The target is a DUF6941 family protein from Rhodococcus, possibly a single domain of it.

Target sequence: MIVTGAFLADDATAVNGKLYVWGGVLTSFTRPTPTAPSEITPMLVVLTQAEDGDTTGTVPIEIHGPDGNVQRGNLPVPEITRTGTRSGFFFARVSFHVPQDGRYSIVVGSVSIPVEIDTNTD

Starting minibinder sequence: SKEEMEKRFEKHFEKLIKKVKEIVPDLDEELYERIYKLYRKLQEKFVYNNLFILPEPKEILEMAKQQ

Modelled complex:
Amino acid sequence: MIVTGAFLADDATAVNGKLYVWGGVLTSFTRPTPTAPSEITPMLVVLTQAEDGDTTGTVPIEIHGPDGNVQRGNLPVPEITRTGTRSGFFFARVSFHVPQDGRYSIVVGSVSIPVEIDTNTD
Amino acid sequence: SKEEMEKRFEKHFEKLIKKVKEIVPDLDEELYERIYKLYRKLQEKFVYNNLFILPEPKEILEMAKQQ
Repeated sequence: MIVTGAFLADDATAVNGKLYVWGGVLTSFTRPTPTAPSEITPMLVVLTQAEDGDTTGTVPIEIHGPDGNVQRGNLPVPEITRTGTRSGFFFARVSFHVPQDGRYSIVVGSVSIPVEIDTNTD
Repeated sequence: SKEEMEKRFEKHFEKLIKKVKEIVPDLDEELYERIYKLYRKLQEKFVYNNLFILPEPKEILEMAKQQ
């Protein structure tokens, strides 16, 4: 299975095989203090291309923080994503730790997407 | 730390079960336990180091009913 794209949103759903997204694309999250909230829970949308006879059950995810820490997991791939049309998508709500402000990188398969965490200074 | 991860695990589960109870207000103990076991298996199978995958309330409820 090939990941062809990924992005963050507030929410996502599928209706009749079509993707609907609200509050996308997220590239930043601004918080009232440098330490709170200490985790964010965006919807991760993943664009895919299935290969012949694709039995992929998971796609790896890594979140690289500005301090070099890495959070790791595996995203479950819905059966319809790998057994439907070759071009597909799936989405999952993920929650990850953001202990400090700065640039975070979300790596989904071979695709890397940035998210900036900052603090409101007004 | 393992204690911090367990606290986050329980916090996310409490939010999930509240939303499930909005769908099924009289959720019985057996179905509750099935949802908890599915939720724990999901996190243990697919999650390492401070990352959680948060299932949708309708999805996990349907999975539990099929157990």

All structures and binding effects here are computed predictions that only experiments could confirm.

## Candidate 1

With Val47→Ala and Phe52→Tyr, the binder ranks far worse than the parent sequence. Loop residue Val47 only grazes the target's Arg72, while Phe52, in the binder's strand, forms a backbone hydrogen bond with the target's Ser95. The candidate has no reliably predicted placement, and the loss cannot be assigned to either replacement alone.

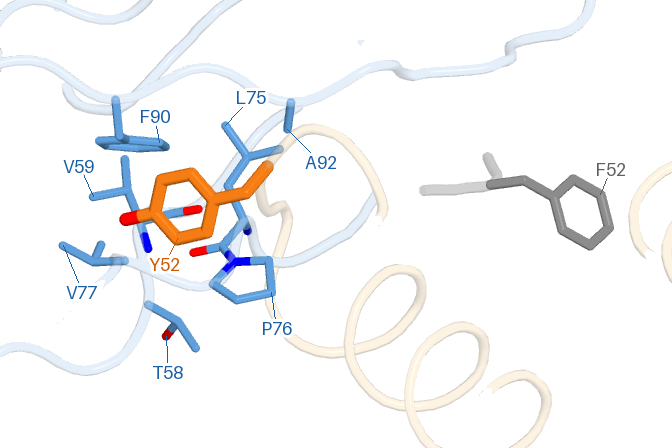
Phe52→Tyr, overlaid on the parent's pose near target Leu75, Pro76 and Phe90, with the old side chain gray, the new one orange and target residues blue. These views use one predicted model apiece and draw its polar contacts as dashes; some don't hold up in repeat predictions, and the text doesn't count them.

## Candidate 2

Tyr48→Glu, in the binder's loop, leaves the ranking essentially unchanged. Tyr48 lies against target Arg72 and Gly73, and its backbone hydrogen-bonds to that of Arg72. Glutamate keeps the Arg72 contacts and trades Gly73 for a hydrogen bond to Asn74, which may offset the missing ring. The parent sequence stays.

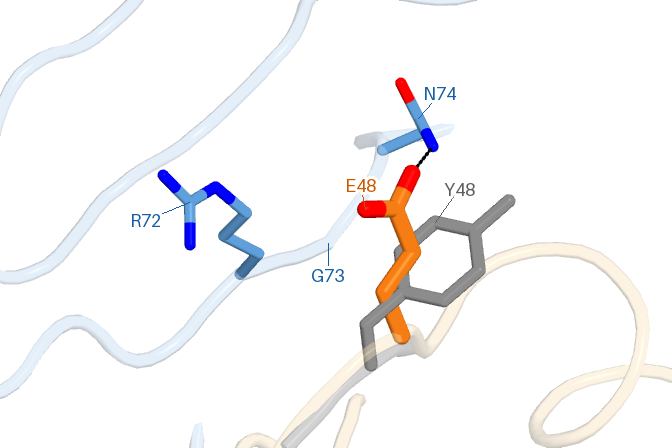
Tyr48→Glu beside target Arg72, Gly73 and Asn74.

## Candidate 3

Ile53→Asp is predicted to diminish binding sharply. From the binder's strand, Ile53 rests against the target's Leu75, whereas the aspartate version finds no dependable binding position. A charged group probably suits this hydrophobic contact poorly, and aspartate also favors strands much less than isoleucine does.

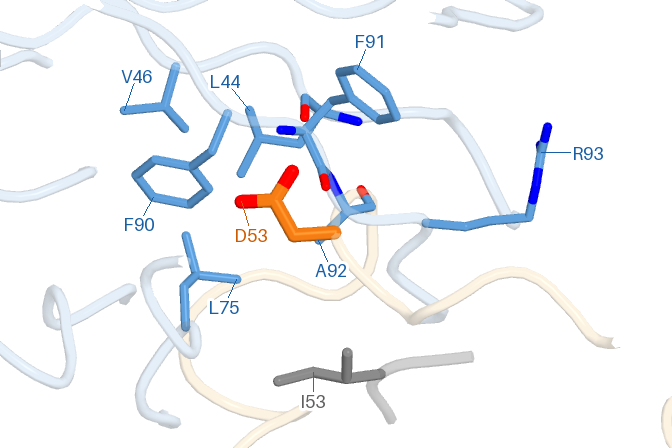
Ile53→Asp, overlaid on the parent's pose near target Leu75, Phe90 and Ala92.

## Candidate 4

Arg8→His, in the binder's first helix, ranks worse. Arg8 forms a salt bridge with Glu39 in a target loop, and with histidine the binder's placement becomes uncertain. Being shorter and mostly uncharged, histidine is unlikely to reproduce that pairing.

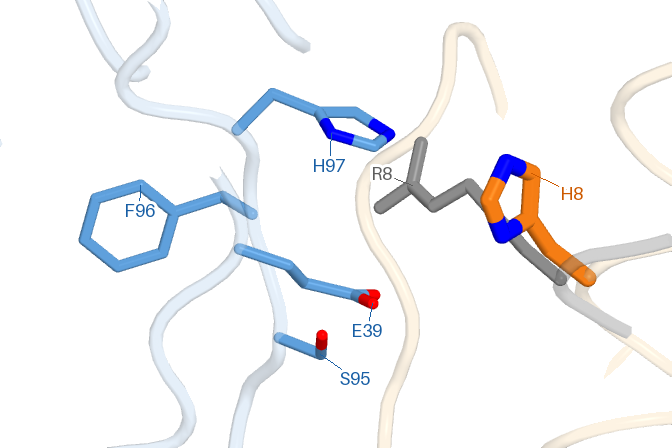
Arg8→His with target Glu39, Ser95 and His97.

## Candidate 5

Together, Leu51→Tyr and Leu54→Gln greatly diminish predicted binding. Both sit in the binder's strand. Leu51 contacts target Arg72 and Phe96, while Leu54 lies against Thr41, Arg93 and Ser95 and shares a backbone hydrogen bond with Arg93. No convincing complex emerges. Extra bulk at 51 or polarity at 54 could spoil the fit, but the two are not separated here.

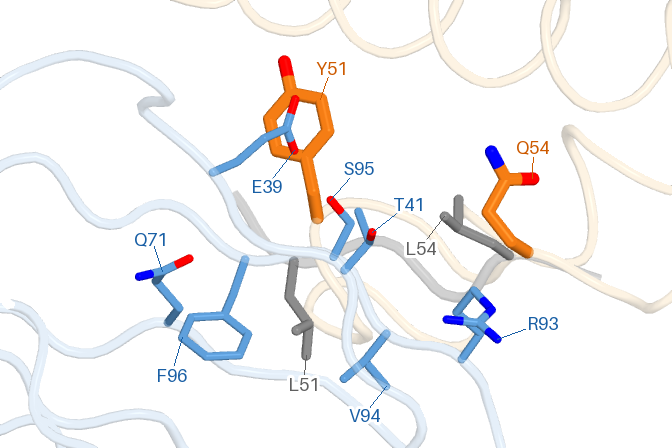
Leu51→Tyr and Leu54→Gln, overlaid on the parent's pose near target Thr41, Arg93 and Phe96.

## Candidate 6

The replacement Asn50→Leu ranks far worse. Asn50 sits in the loop just before the binder's strand and touches the target's Gln71. With leucine, the binder cannot be placed reliably. One possibility is that this loop needs a backbone bend that asparagine adopts more easily.

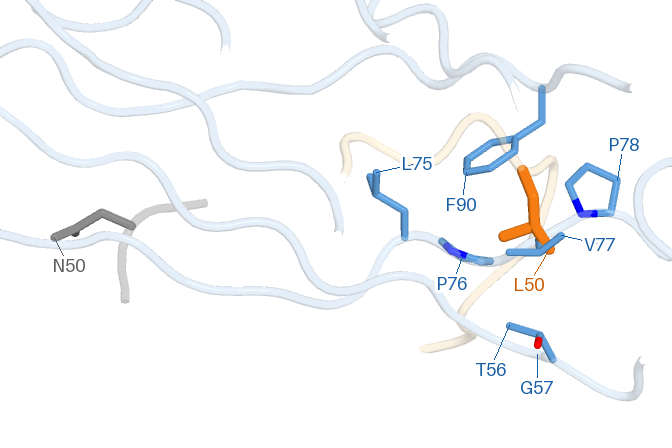
Asn50→Leu, overlaid on the parent's pose with target Leu75, Pro76 and Val77.

## Candidate 7

For Asn50→Tyr, predicted binding falls steeply. A large ring replaces the small amide that meets target Gln71, and the binding position is again unresolved. Taken with leucine, this suggests that bulky, largely hydrophobic side chains suit this loop position poorly.

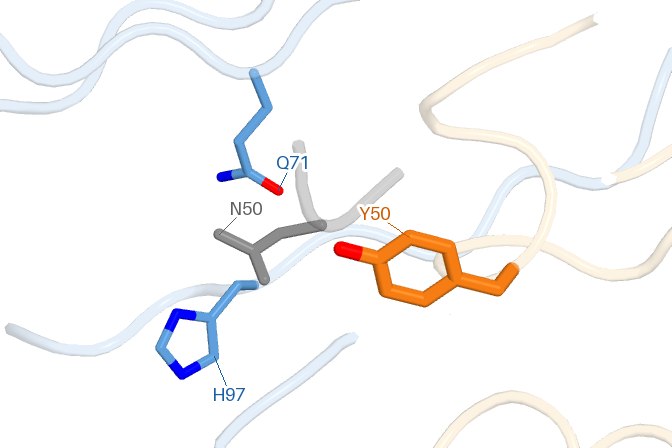
Asn50→Tyr, overlaid on the parent's pose near target Gln71 and His97.

## Candidate 8

Glu56→Arg ranks far worse than the parent sequence. Glu56, in the loop after the binder's strand, only brushes target Met43 and Arg93, yet the arginine version has no trustworthy placement. So light a contact does not explain the size of the loss, though repulsion between the new positive charge and Arg93 is plausible.

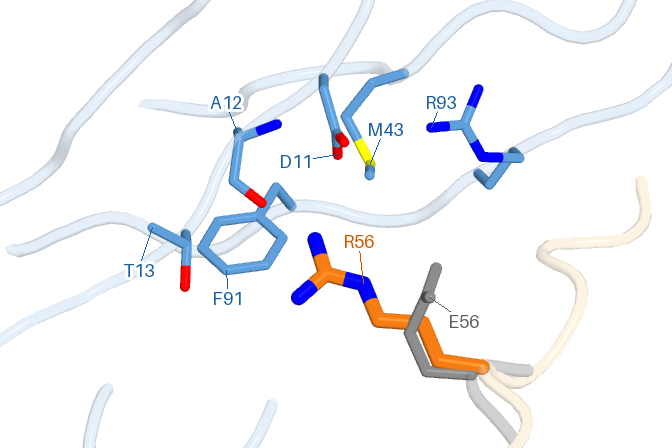
Glu56→Arg, overlaid on the parent's pose near target Met43, Phe91 and Arg93.

## Candidate 9

Phe52→Asn is expected to diminish binding severely, and no clear complex is predicted. The parent's hydrogen bond from Phe52 to target Ser95 uses backbone atoms that asparagine also has, so it does not account for the result. The phenyl ring may instead help support the binder's own strand.

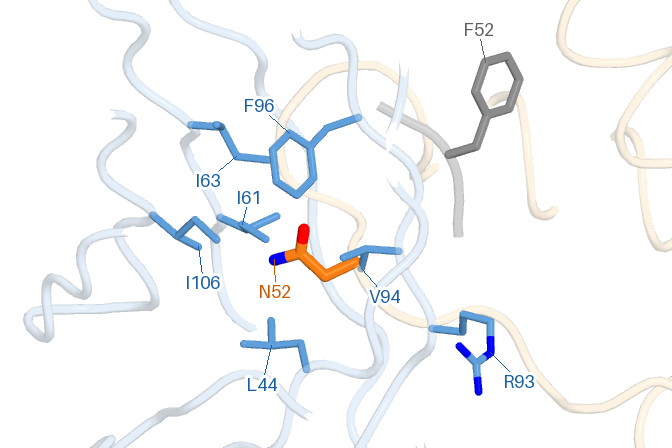
Phe52→Asn, overlaid on the parent's pose near target Arg93, Val94 and Phe96.

## Candidate 10

Combining Asn49→His with Leu51→Arg gives a design that ranks far worse. Loop residue Asn49 skims target Val70, Gln71 and Arg72, and Leu51 lies against Arg72 and Phe96. The candidate's position on the target is uncertain. Arginine at 51 would bring a like charge toward Arg72, but the histidine could also be responsible.

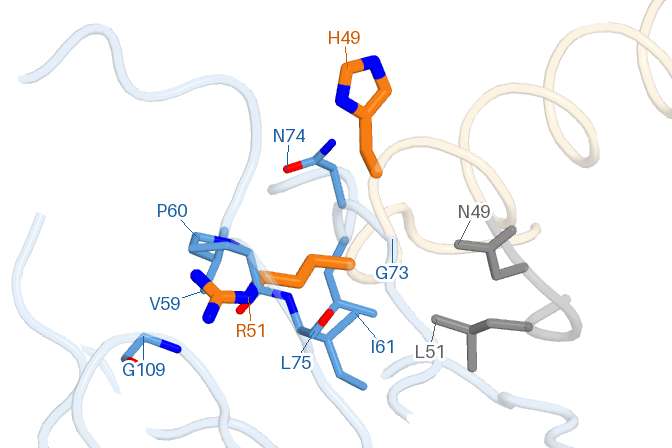
Asn49→His and Leu51→Arg, overlaid on the parent's pose near target Ile61, Gly73 and Leu75.

## Candidate 11

Asn50→Glu makes no appreciable difference to predicted binding. Glutamate keeps the contact with target Gln71 and also reaches His97. Elsewhere, binder Arg8 gains packing against Glu39 and Leu51 against Ile61, while Phe46 loses its packing against Asn74. A flexible polar side chain seems acceptable where leucine and tyrosine are not. The replacement is not carried forward.

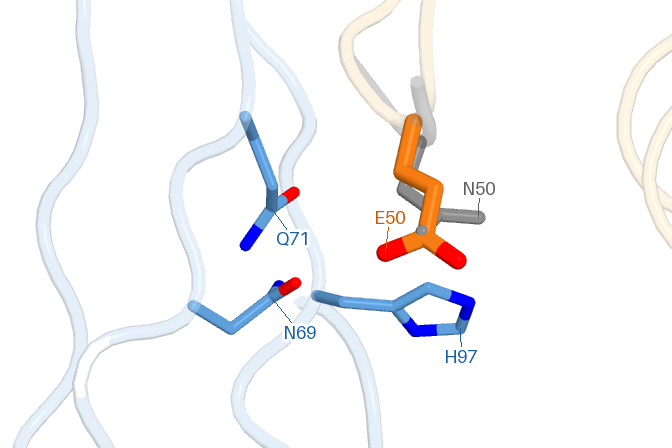
Asn50→Glu with target Asn69, Gln71 and His97.

## Candidate 12

With Phe46→Lys, in the binder's second helix, the design ranks about level with the parent sequence. Phe46 covers target Thr58, Asn74 and Pro76 and makes a backbone hydrogen bond with Asn74. Lysine keeps only the Pro76 contact, and binder Leu54 loses touch with Thr41. The thinner interface does not explain the steady ranking, but the ring appears dispensable. The parent keeps Phe46.

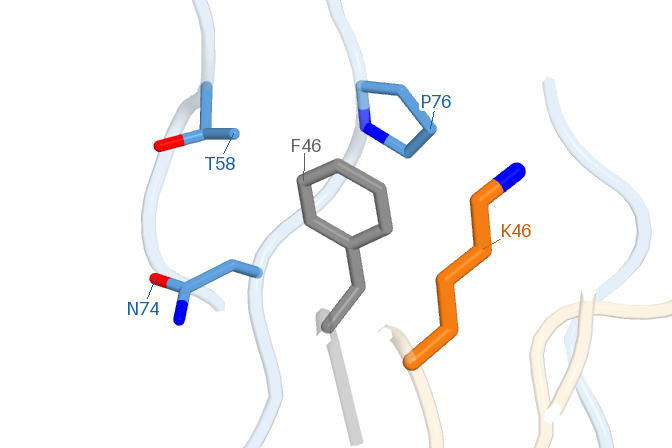
Phe46→Lys beside target Thr58, Asn74 and Pro76.

## Candidate 13

Ile53→Trp brings a large drop in predicted binding. The isoleucine that rests on target Leu75 gives way to a much larger side chain, and no dependable placement remains. Since aspartate also fares badly, this site probably needs both hydrophobic character and a compact shape.

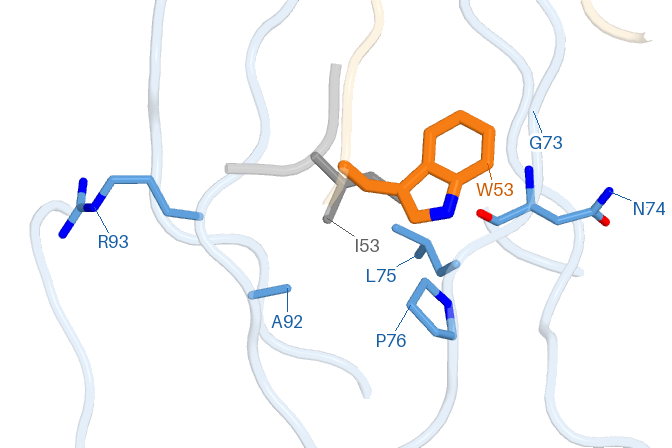
Ile53→Trp, overlaid on the parent's pose near target Gly73, Leu75 and Pro76.

## Candidate 14

Asn50→Gly ranks better. Where asparagine presses against target Gln71, glycine only lightly approaches Gln71, Ser95, Phe96 and His97, so firmer contact is an unlikely cause. Glycine may instead ease the bend into the binder's strand, a spot that seems to accept polar side chains but resist bulky hydrophobic ones. This candidate becomes the parent sequence.

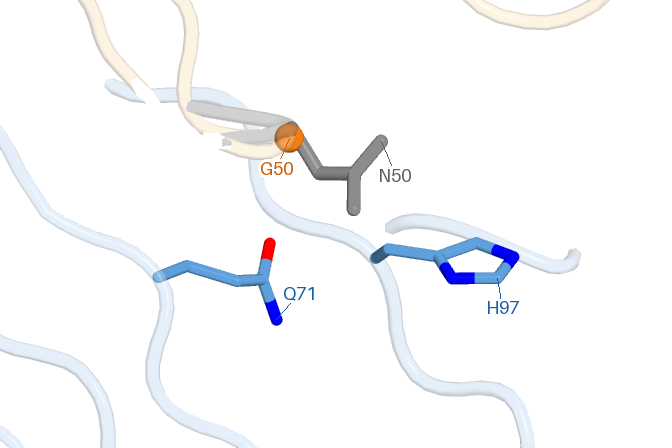
Asn50→Gly near target Gln71 and His97.

## Candidate 15

Glu4→Gln and Glu56→Asp together are predicted to boost binding over the Gly50 parent. Glu4, in the binder's first helix, grazes target His97, and Glu56 grazes Met43 and Arg93. Neither new residue holds a lasting target contact, though binder Ile53 now also meets Pro76. The contacts offer little explanation, and neither replacement can take the credit alone. Unlike arginine, aspartate does preserve the negative charge at 56. Both are carried forward.

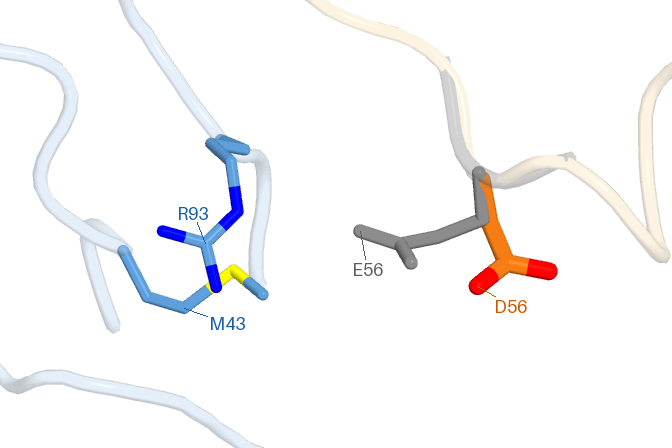
Glu56→Asp near target Met43 and Arg93.

## Candidate 16

With Tyr48→Trp, the design ranks better than the parent sequence carrying Gln4, Gly50 and Asp56. Tryptophan keeps the backbone hydrogen bond to target Arg72 and the packing against Arg72 and Gly73, and extends onto Asn74. Binder Lys11 also gains a salt bridge with Glu39, while Ile53 loses the Pro76 contact. Glutamate is tolerated here, so a ring seems optional, but the broader indole probably helps by covering more of the target strand. The replacement is kept.

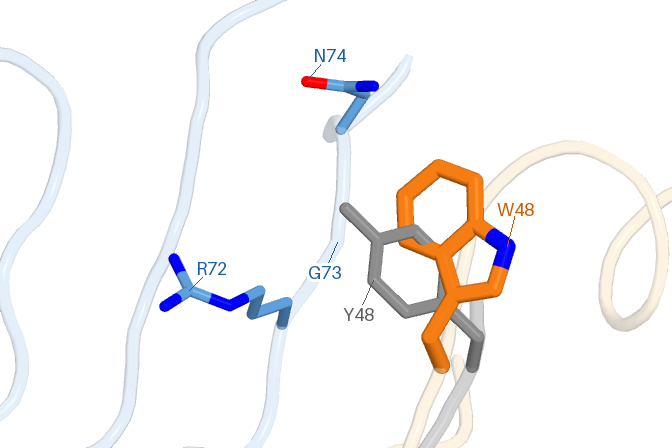
Tyr48→Trp against target Arg72, Gly73 and Asn74.

## The resulting design

Candidate 16 is the best overall. It carries Glu4→Gln, Tyr48→Trp, Asn50→Gly and Glu56→Asp, ranks far better than the starting design, and has a confidently predicted interface.

Final sequence: SKEQMEKRFEKHFEKLIKKVKEIVPDLDEELYERIYKLYRKLQEKFVWNGLFILPDPKEILEMAKQQ

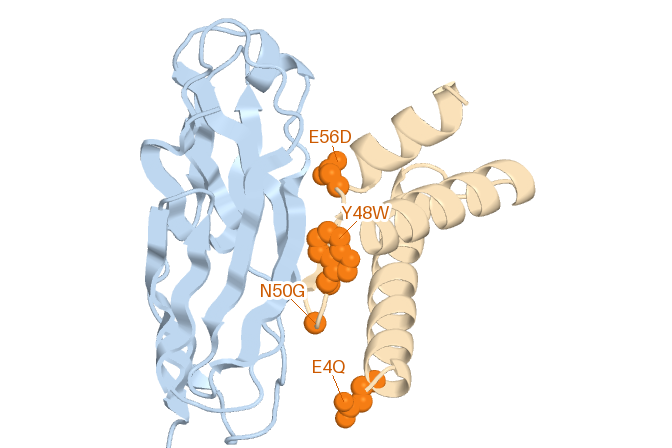
The final complex, with the target pale blue, the binder pale orange and the side chains that differ from the start as orange spheres.

## What the predictions favor

The modelled interface rests on backbone hydrogen bonds to the target's strands: binder Phe46 with Asn74, Trp48 with Arg72, Phe52 with Ser95 and Leu54 with Arg93. Binder Asn49 also bonds to the backbone of Val70. From the first helix, Arg8 and Lys11 form salt bridges with target Glu39, and His12 hydrogen-bonds to Glu39 and Ser95.

On the binder, the predictions favor arginine at 8, phenylalanine at 52 and a compact hydrophobic residue at 53, facing target Leu75. Tryptophan does best of the residues tried at 48, and glycine at 50. Position 46 tolerates lysine, and 48 and 50 each tolerate glutamate. Keeping the leucines at 51 and 54 and an acidic residue at 56 looks prudent, although the leucines, like the move to Gln4 and Asp56, are tested only in paired replacements.

The predictions argue against histidine at 8, leucine or tyrosine at 50, asparagine at 52, aspartate or tryptophan at 53, and arginine at 56, near the target's Arg93.